# Mutating a nanobody against rice ORR29

The target was the response regulatory domain of the two-component response regulator ORR29 from Oryza sativa subsp. japonica.

Target sequence: SAMVIDEDKCHADSTSYMLSAELNFSVTVFTSPIKALDFLQNHAEGVDLVLADVHMEEMNGFDFLKVARELHKSIQVIMMSTETTMYTMKRCVKLGAQFLVNKPLDAGTIKNLWQYVD

Starting nanobody, numbered sequentially along the chain: QVQLVESGGGLVQAGDSLRLSCAASGRTSGILYTAWFRQAPGKEREFVAAIFRILGKTYYADSVRGRFTISKDNAKNTVNLRMNSLKSEDTAIYYCAASSVYLGDGVPDPEDYQYWGQGTQVTVSS

A model of the two together, with the target as the first chain:
């Protein structure tokens, strides 16, 4: 199963749809990183993949990544950003993300996501 | 809207222990940090302790480290401050405060807290 966190509901739903369509994956959408963390803290079932926006006002994506990794050290996180500079990529990976992908996501990127994890 | 109500204050002797409680009501799901601040007569409000809800990480002012313990009681939905080895210098009004903003480790600034209780008096006599 996959988890999508993006404060923009339209983008979150679009990402969720593409994940379902391309990978036939069960997707849970959050527009609040705090609610996503509450879910991760309380849920017994593992989440296989998390896609999280870097730029969130309630809690920026780097802070989300750090807290999520402390909750579940093996969680697979891919960050999403409209800015995919080398600096941003290196920061994401240093904090434990598997990769950083550019927004808006297209079907080709979504289809290949599992190749970037592991 | 979040409402905070402190309880447990009172008059105690130096060396005694006391337990303060902070009960939160309203839209509490957005609260990330609960903190205790205190204000003695003629002094500025100072940070005492804080707890981060999601990871349970705790923070203490140097003046209380080792003597005070902040903890969360999920069953009662309260945040407690256990104060041991009380000194006359601990005499103050103690305020519960809450923040809905992620602060990382930068918890001591009262300006980062959006919700405040009315305060409870703690008086430590010698």
């Amino acid at each position: 199963s996959a988890m999508v966190i993006d404060e923009d509901k339209c983008h979150a739903d679009s990402t969720s749809y593409m994940l379902s369509a391309e990978l036939n994956f069960s997707v849970t959408v959050f527009t609040s990183p705090i609610k996503a963390l509450d879910f991760l803290q309380n849920h017994a079932e593992g989440v296989d993949l998390v896609l999280a926006d870097v730029h969130m006002e309630e809690m920026n994506g780097f802070d989300f990544l750090k807290v999520a990794r402390e909750l579940h050290k093996s969680i697979q996180v891919i960050m999403m950003s409209t800015e995919t500079t080398m600096y941003t990529m290196k920061r994401c990976v240093k904090l434990g993300a598997q990769f950083l992908v550019n927004k808006p996501l297209d079907a080709g990127t979504i289809k290949n996501l599992w190749q970037y994890v592991d | 809207q979040v409402q905070l109500v402190e309880s447990g204050g009172g008059l105690v002797q130096a060396g005694d222990s006391l337990r303060l409680s902070c009960a939160a009501s309203g839209r509490t799901s957005g609260i990330l940090y609960t903190a205790w601040f205190r204000q003695a007569p003629g002094k500025e409000r100072e940070f005492v302790a804080a707890i981060f809800r999601i990871l349970g990480k705790t923070y203490y002012a140097d003046s209380v480290r080792g003597r005070f313990t902040i903890s969360k009681d999920n069953a009662k939905n309260t945040v407690n401050l256990r104060m041991n080895s009380l000194k006359s210098e601990d005499t103050a009004i103690y305020y519960c405060a809450a923040s809905s903003v992620y602060l990382g480790d930068g918890v001591p600034d009262p300006e980062d807290y959006q919700y405040w209780g009315q305060g409870t008096q703690v008086t430590v006599s010698s």

Every structure and effect described here was computed, and none was confirmed by experiment.

## CDR3 and the surface around target Met59

The first step was L32S/Y102F. The binder's Leu32, in CDR1, lay against target Ile34, while its Tyr102, in CDR3, covered target Met59, Asp63 and Val67. The takeaway was that predicted binding deteriorated, so the starting design remained the parent. The variant had no reliable placement on the target. It had given up both a hydrophobic side chain and the tyrosine hydroxyl, and either loss could have mattered.

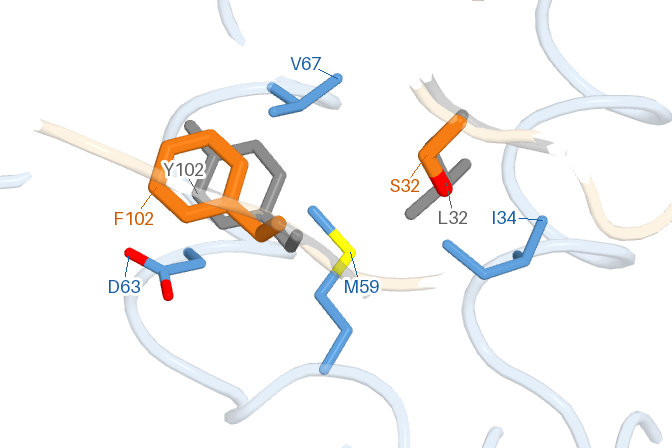
L32S/Y102F laid onto the parent's pose near target Ile34, Met59, Asp63 and Val67, with old side chains gray, new ones orange and target residues blue. Throughout, dashed lines are the polar contacts of just the one model drawn; only those that persist from model to model count as bonds in the text.

L55P/Y102E changed the same tyrosine along with Leu55 in CDR2, which touched target Val67, Glu70 and Leu71. Predicted binding strength seemed far lower than the parent's, and no convincing complex emerged. Proline may have constrained the loop, and glutamate would have brought a negative charge close to target Asp63.

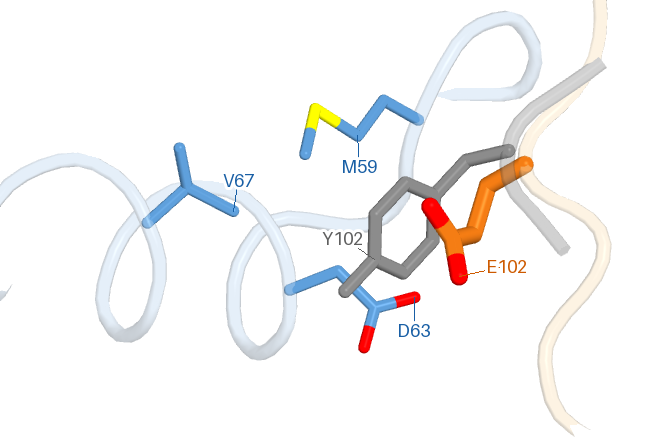
Y102E laid onto the parent's pose beside target Met59, Asp63 and Val67.

L55V/Y102I put branched hydrophobic residues at those two positions, again facing the target on either side of Val67. The modelled interface was likely much worse than the parent's, with no trustworthy pose. Greasiness alone was apparently insufficient, perhaps because isoleucine lacks the reach and flat face of tyrosine.

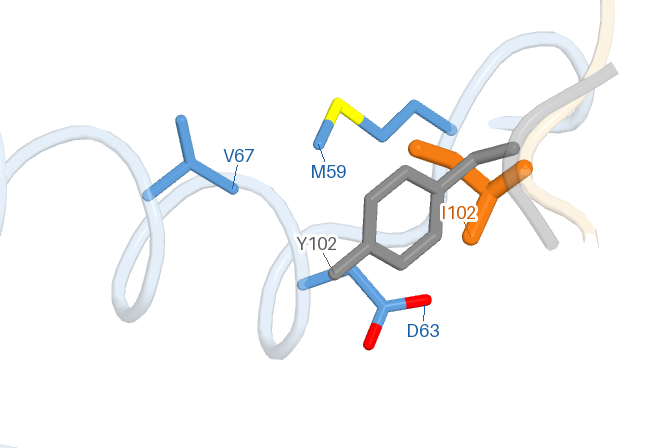
Y102I overlaid on the parent's pose with target Met59, Asp63 and Val67.

I54S/Y102I paired that tyrosine substitution with one at binder Ile54, a CDR2 residue that rested on target Leu37 and Leu71 and hydrogen-bonded through its backbone to Gln41. The variant lost a great deal of predicted affinity and could not be placed with confidence. I suspect that weakening two hydrophobic contacts at once left too little to hold it.

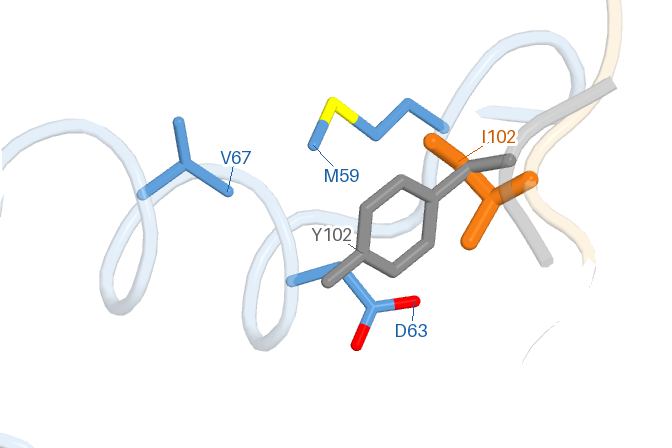
Y102I from I54S/Y102I, set on the parent's pose near target Met59, Asp63 and Val67.

## The loop margins and CDR2

R27D/V101R changed Arg27 in CDR1 and Val101 in CDR3, neither of which touched the target consistently. Judged against the parent, the pair improved predicted binding, and it became the new parent. The new residues made no persistent contacts either, so the contacts do not explain the gain.

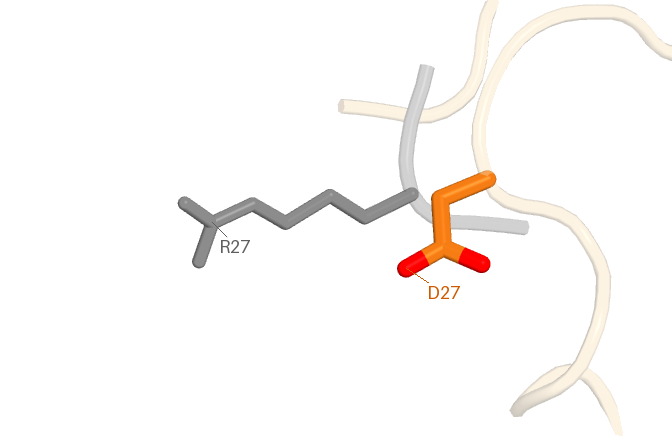
R27D, with no target residue close enough to be drawn.

S29R/F52Y altered binder Ser29 in CDR1, which grazed target Asp38, and Phe52 in CDR2, which sat on target Val67. The upshot was a sharp deterioration in predicted binding, with no dependable pose. The added hydroxyl may have been awkward in a nonpolar contact, or the long arginine may not have fitted.

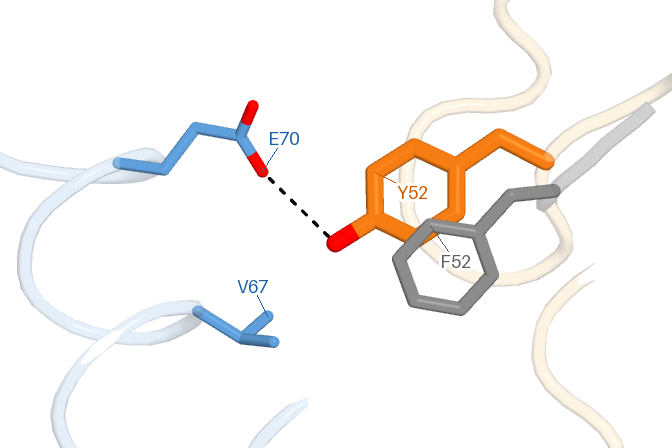
F52Y beside target Val67 and Glu70.

L55E/Y102D placed acids where the binder's leucine met target Val67, Glu70 and Leu71 and its tyrosine met Met59, Asp63 and Val67. Computed binding strength appeared far below the parent's, and the placement was again uncertain. Repulsion from target Glu70 and Asp63, together with lost hydrophobic packing, was a plausible cause.

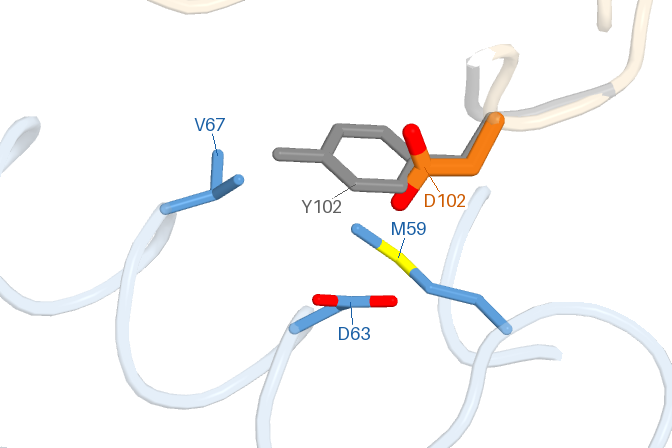
Y102D laid onto the parent's pose next to target Met59, Asp63 and Val67.

## CDR1 at target Ile34 and the neighbouring loops

L32F/L55G enlarged the binder residue on target Ile34 and removed the side chain facing Val67, Glu70 and Leu71. The predicted interface was likely better than the parent's, and both mutations were carried forward. Phe32 reached target Glu58 and Met59 as well as Ile34, and Gly55 took over from Ile54 the backbone hydrogen bond to target Gln41. Binder Ile54 added packing on target Ile34 and Asp38, and Tyr102 formed a backbone-to-backbone hydrogen bond with target Glu58. The loops seemed to have settled more snugly, though neither mutation could claim that alone.

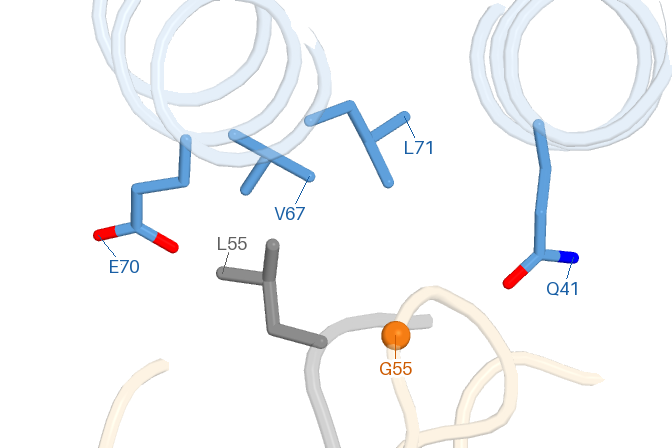
L55G among target Gln41, Val67, Glu70 and Leu71.

G30R/F32G moved bulk within CDR1, where Gly30 only brushed target Ile34 and Phe32 spanned Ile34, Glu58 and Met59. This variant lost predicted affinity. Arg30 lay against target Lys35 and formed a salt bridge with Glu58, but Gly32 scarcely reached Ile34, and binder Ile54 lost its contact there too. The new ion pair probably did not repay uncovering that hydrophobic residue.

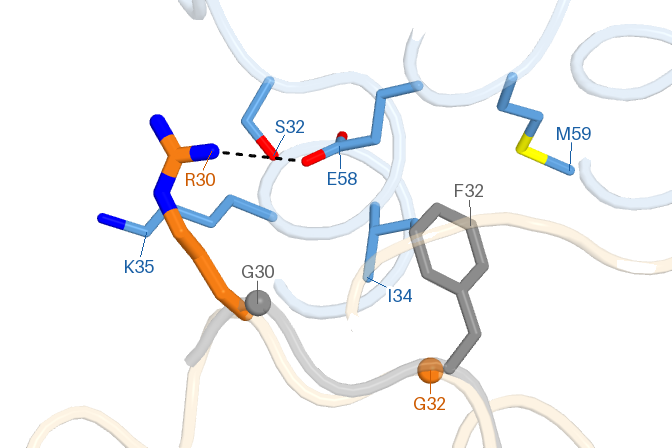
G30R/F32G near target Ser32, Ile34, Lys35, Glu58 and Met59.

F32L/R101V restored two starting residues, replacing the ring on target Ile34, Glu58 and Met59 and an arginine that now skimmed Glu58. Relative to the parent, it diminished predicted binding. Leu32 touched only Ile34, and Val101 made no lasting contact. Elsewhere, binder Tyr102 lost its bond to target Glu58 and its packing on Val67, Ile54 left target Asp38, and binder Lys57 came near the like-charged target Lys66. That suggested a less favorable seating of the whole nanobody.

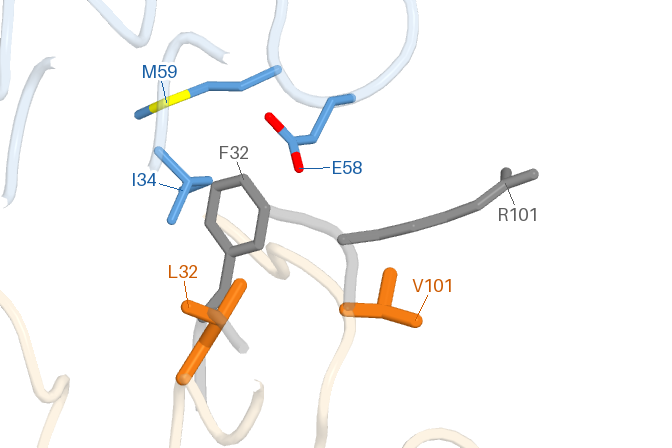
F32L/R101V with target Ile34, Glu58 and Met59.

F32Y/Y102L changed both binder rings bordering target Glu58 and Met59, with Phe32 also on Ile34 and Tyr102 also on Asp63 and Val67. The result was that predicted binding deteriorated badly, leaving no credible pose. As with isoleucine, an aliphatic residue at 102 may have fitted poorly, although the new hydroxyl at 32 could also have contributed.

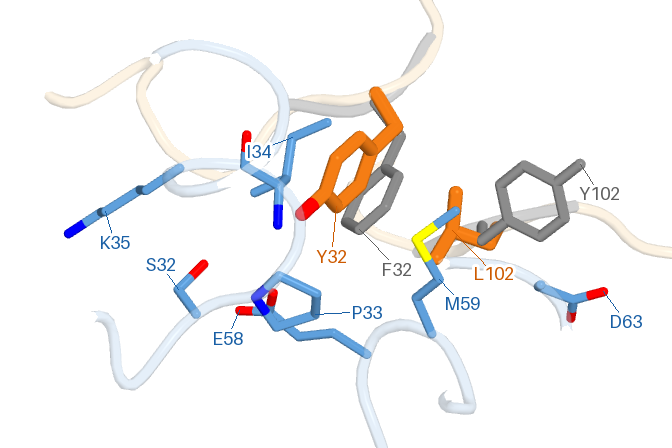
F32Y/Y102L laid onto the parent's pose, with target residues including Ile34, Glu58, Met59 and Asp63.

G55L/Q114D returned leucine to binder position 55, whose glycine backbone bonded to target Gln41, and changed Gln114 in CDR3, which had no regular target contact. Predicted binding strength seemed about level with the parent's, and the parent was kept. Leu55 packed against target Glu70 and Leu71 in place of the hydrogen bond, while Asp114 stayed unengaged. The two ways of using position 55 may have been worth about the same.

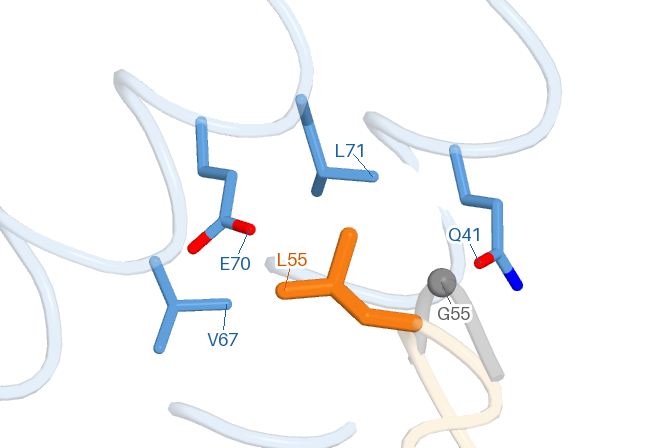
G55L near target Gln41, Val67, Glu70 and Leu71.

## CDR2 on the target helices and CDR3 beside Glu58

F32Y/I54W enlarged binder Phe32, on target Ile34, Glu58 and Met59, and binder Ile54, on target Ile34, Leu37, Asp38 and Leu71. The computed interface was likely poorer than the parent's. Tyr32 kept Ile34 and hydrogen-bonded to the Glu58 backbone, while Trp54 spread over Ile34, Leu37, Gln41, Val67 and Leu71 and hydrogen-bonded to Asp38. However, binder Tyr102 lost its own Glu58 bond and its packing on Met59, so the larger residues may have made their contacts at the expense of CDR3.

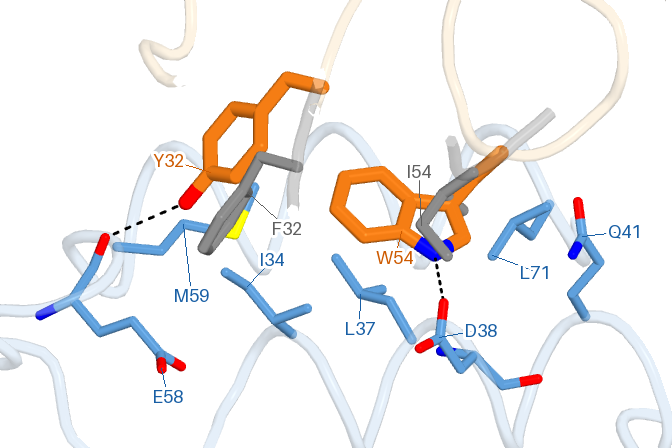
F32Y/I54W with target residues including Ile34, Leu37, Asp38, Glu58 and Leu71.

F32L/Y102F trimmed the binder's ring on target Ile34, Glu58 and Met59 and removed the hydroxyl from the tyrosine over Met59, Asp63 and Val67. The variant lost much of its predicted affinity and had no reliable pose. The fall was larger than with F32L/R101V, hinting that even phenylalanine was a poor substitute at 102, though no specific hydroxyl bond explained why.

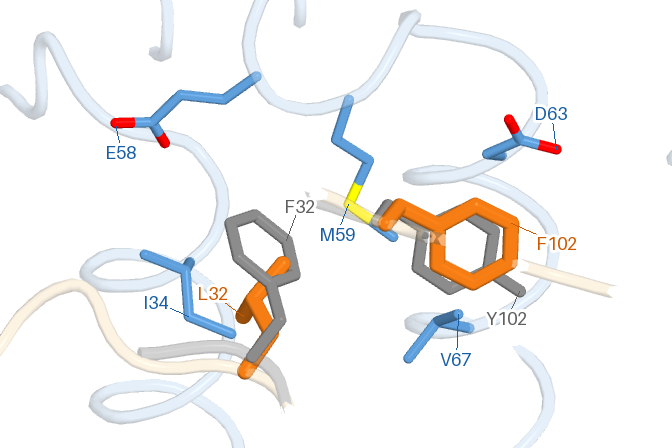
F32L/Y102F overlaid on the parent's pose with target Ile34, Glu58, Met59, Asp63 and Val67.

F32A/S100R cut the binder side chain on target Ile34, Glu58 and Met59 back to a methyl group and lengthened Ser100 in CDR3, which just reached Glu58. Compared with the parent, it conferred improved predicted binding and became the parent in turn. Ala32 still packed on Ile34, and Arg100 lightly touched Ile34 and Glu58. Binder Asp27 gained a salt bridge to target Lys35 and Arg53 added packing on target Asp38, although Ile54 slipped off Ile34. A small shift in fit may have brought those charged partners together. A large ring at 32 was evidently dispensable, at least alongside Arg100.

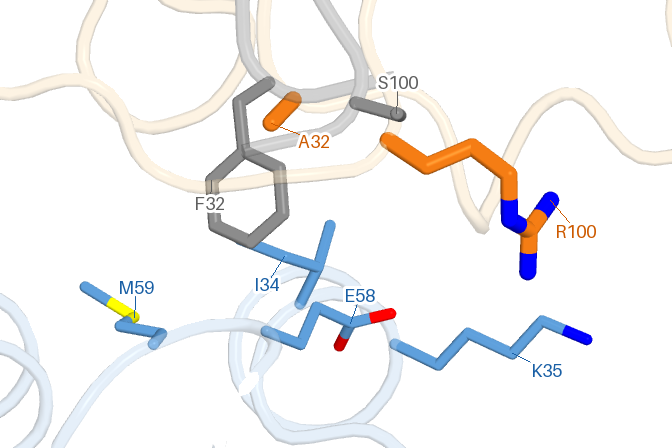
F32A/S100R near target Ile34, Lys35, Glu58 and Met59.

F52W/I54W put tryptophans in place of binder Phe52, on target Val67, and Ile54, on target Leu37, Asp38 and Leu71. The takeaway was a steep decline in predicted binding. Trp52 extended to target Met59, and Trp54 added Ile34, Val67 and a hydrogen bond to Gln41, while binder Gly55 lost its backbone bond to Gln41. Broader contact had again failed to help, possibly because the rings crowded CDR2.

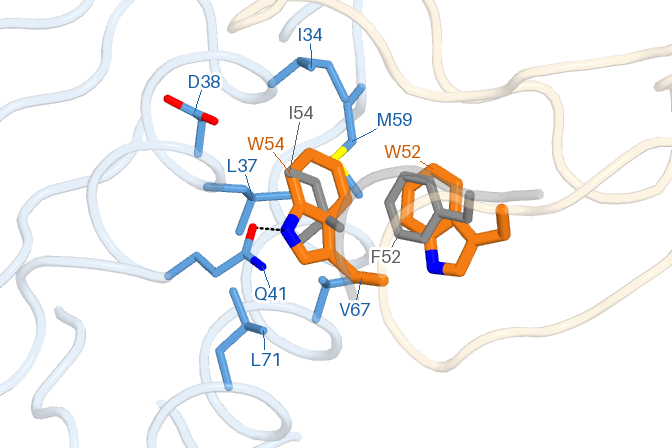
F52W/I54W with target Ile34, Leu37, Asp38, Gln41, Met59, Val67 and Leu71.

## The interface as a whole

The best design carried R27D/L32A/L55G/S100R/V101R. Its predicted binding was far better than the starting design's, and its interface was modelled with confidence.

Final sequence: QVQLVESGGGLVQAGDSLRLSCAASGDTSGIAYTAWFRQAPGKEREFVAAIFRIGGKTYYADSVRGRFTISKDNAKNTVNLRMNSLKSEDTAIYYCAASRRYLGDGVPDPEDYQYWGQGTQVTVSS

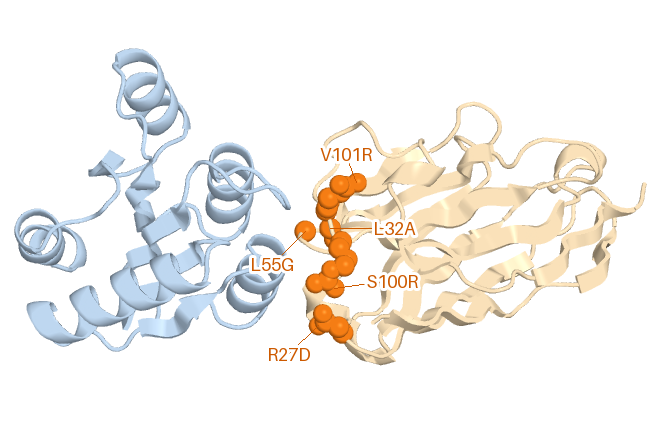
The final complex, with the target pale blue, the binder pale orange and the side chains that differ from the start as orange spheres.

Since the mutations always came in pairs, the preferences at single positions remained inferences. The predictions favored tyrosine at binder position 102, lying on target Met59 and Asp63 with its backbone bonded to Glu58. Every variant that replaced it fared worse. They also favored Phe52 on target Val67 and a medium-sized hydrophobic residue, Ile54, on target Leu37 and Leu71. Position 32 did best with a nonpolar side chain on target Ile34, and alanine could suffice. Position 55 accommodated either glycine, bonded to target Gln41, or leucine.

Around that core, the predictions favored complementary charges, with binder Arg53 on target Asp38 and binder Asp27 on target Lys35. Arginines at 100 and 101 belonged to improving pairs but had no clear contact role. They disfavored variants with acids facing target Asp63 or Glu70, larger rings at binder positions 52 and 54, and a bare glycine at 32.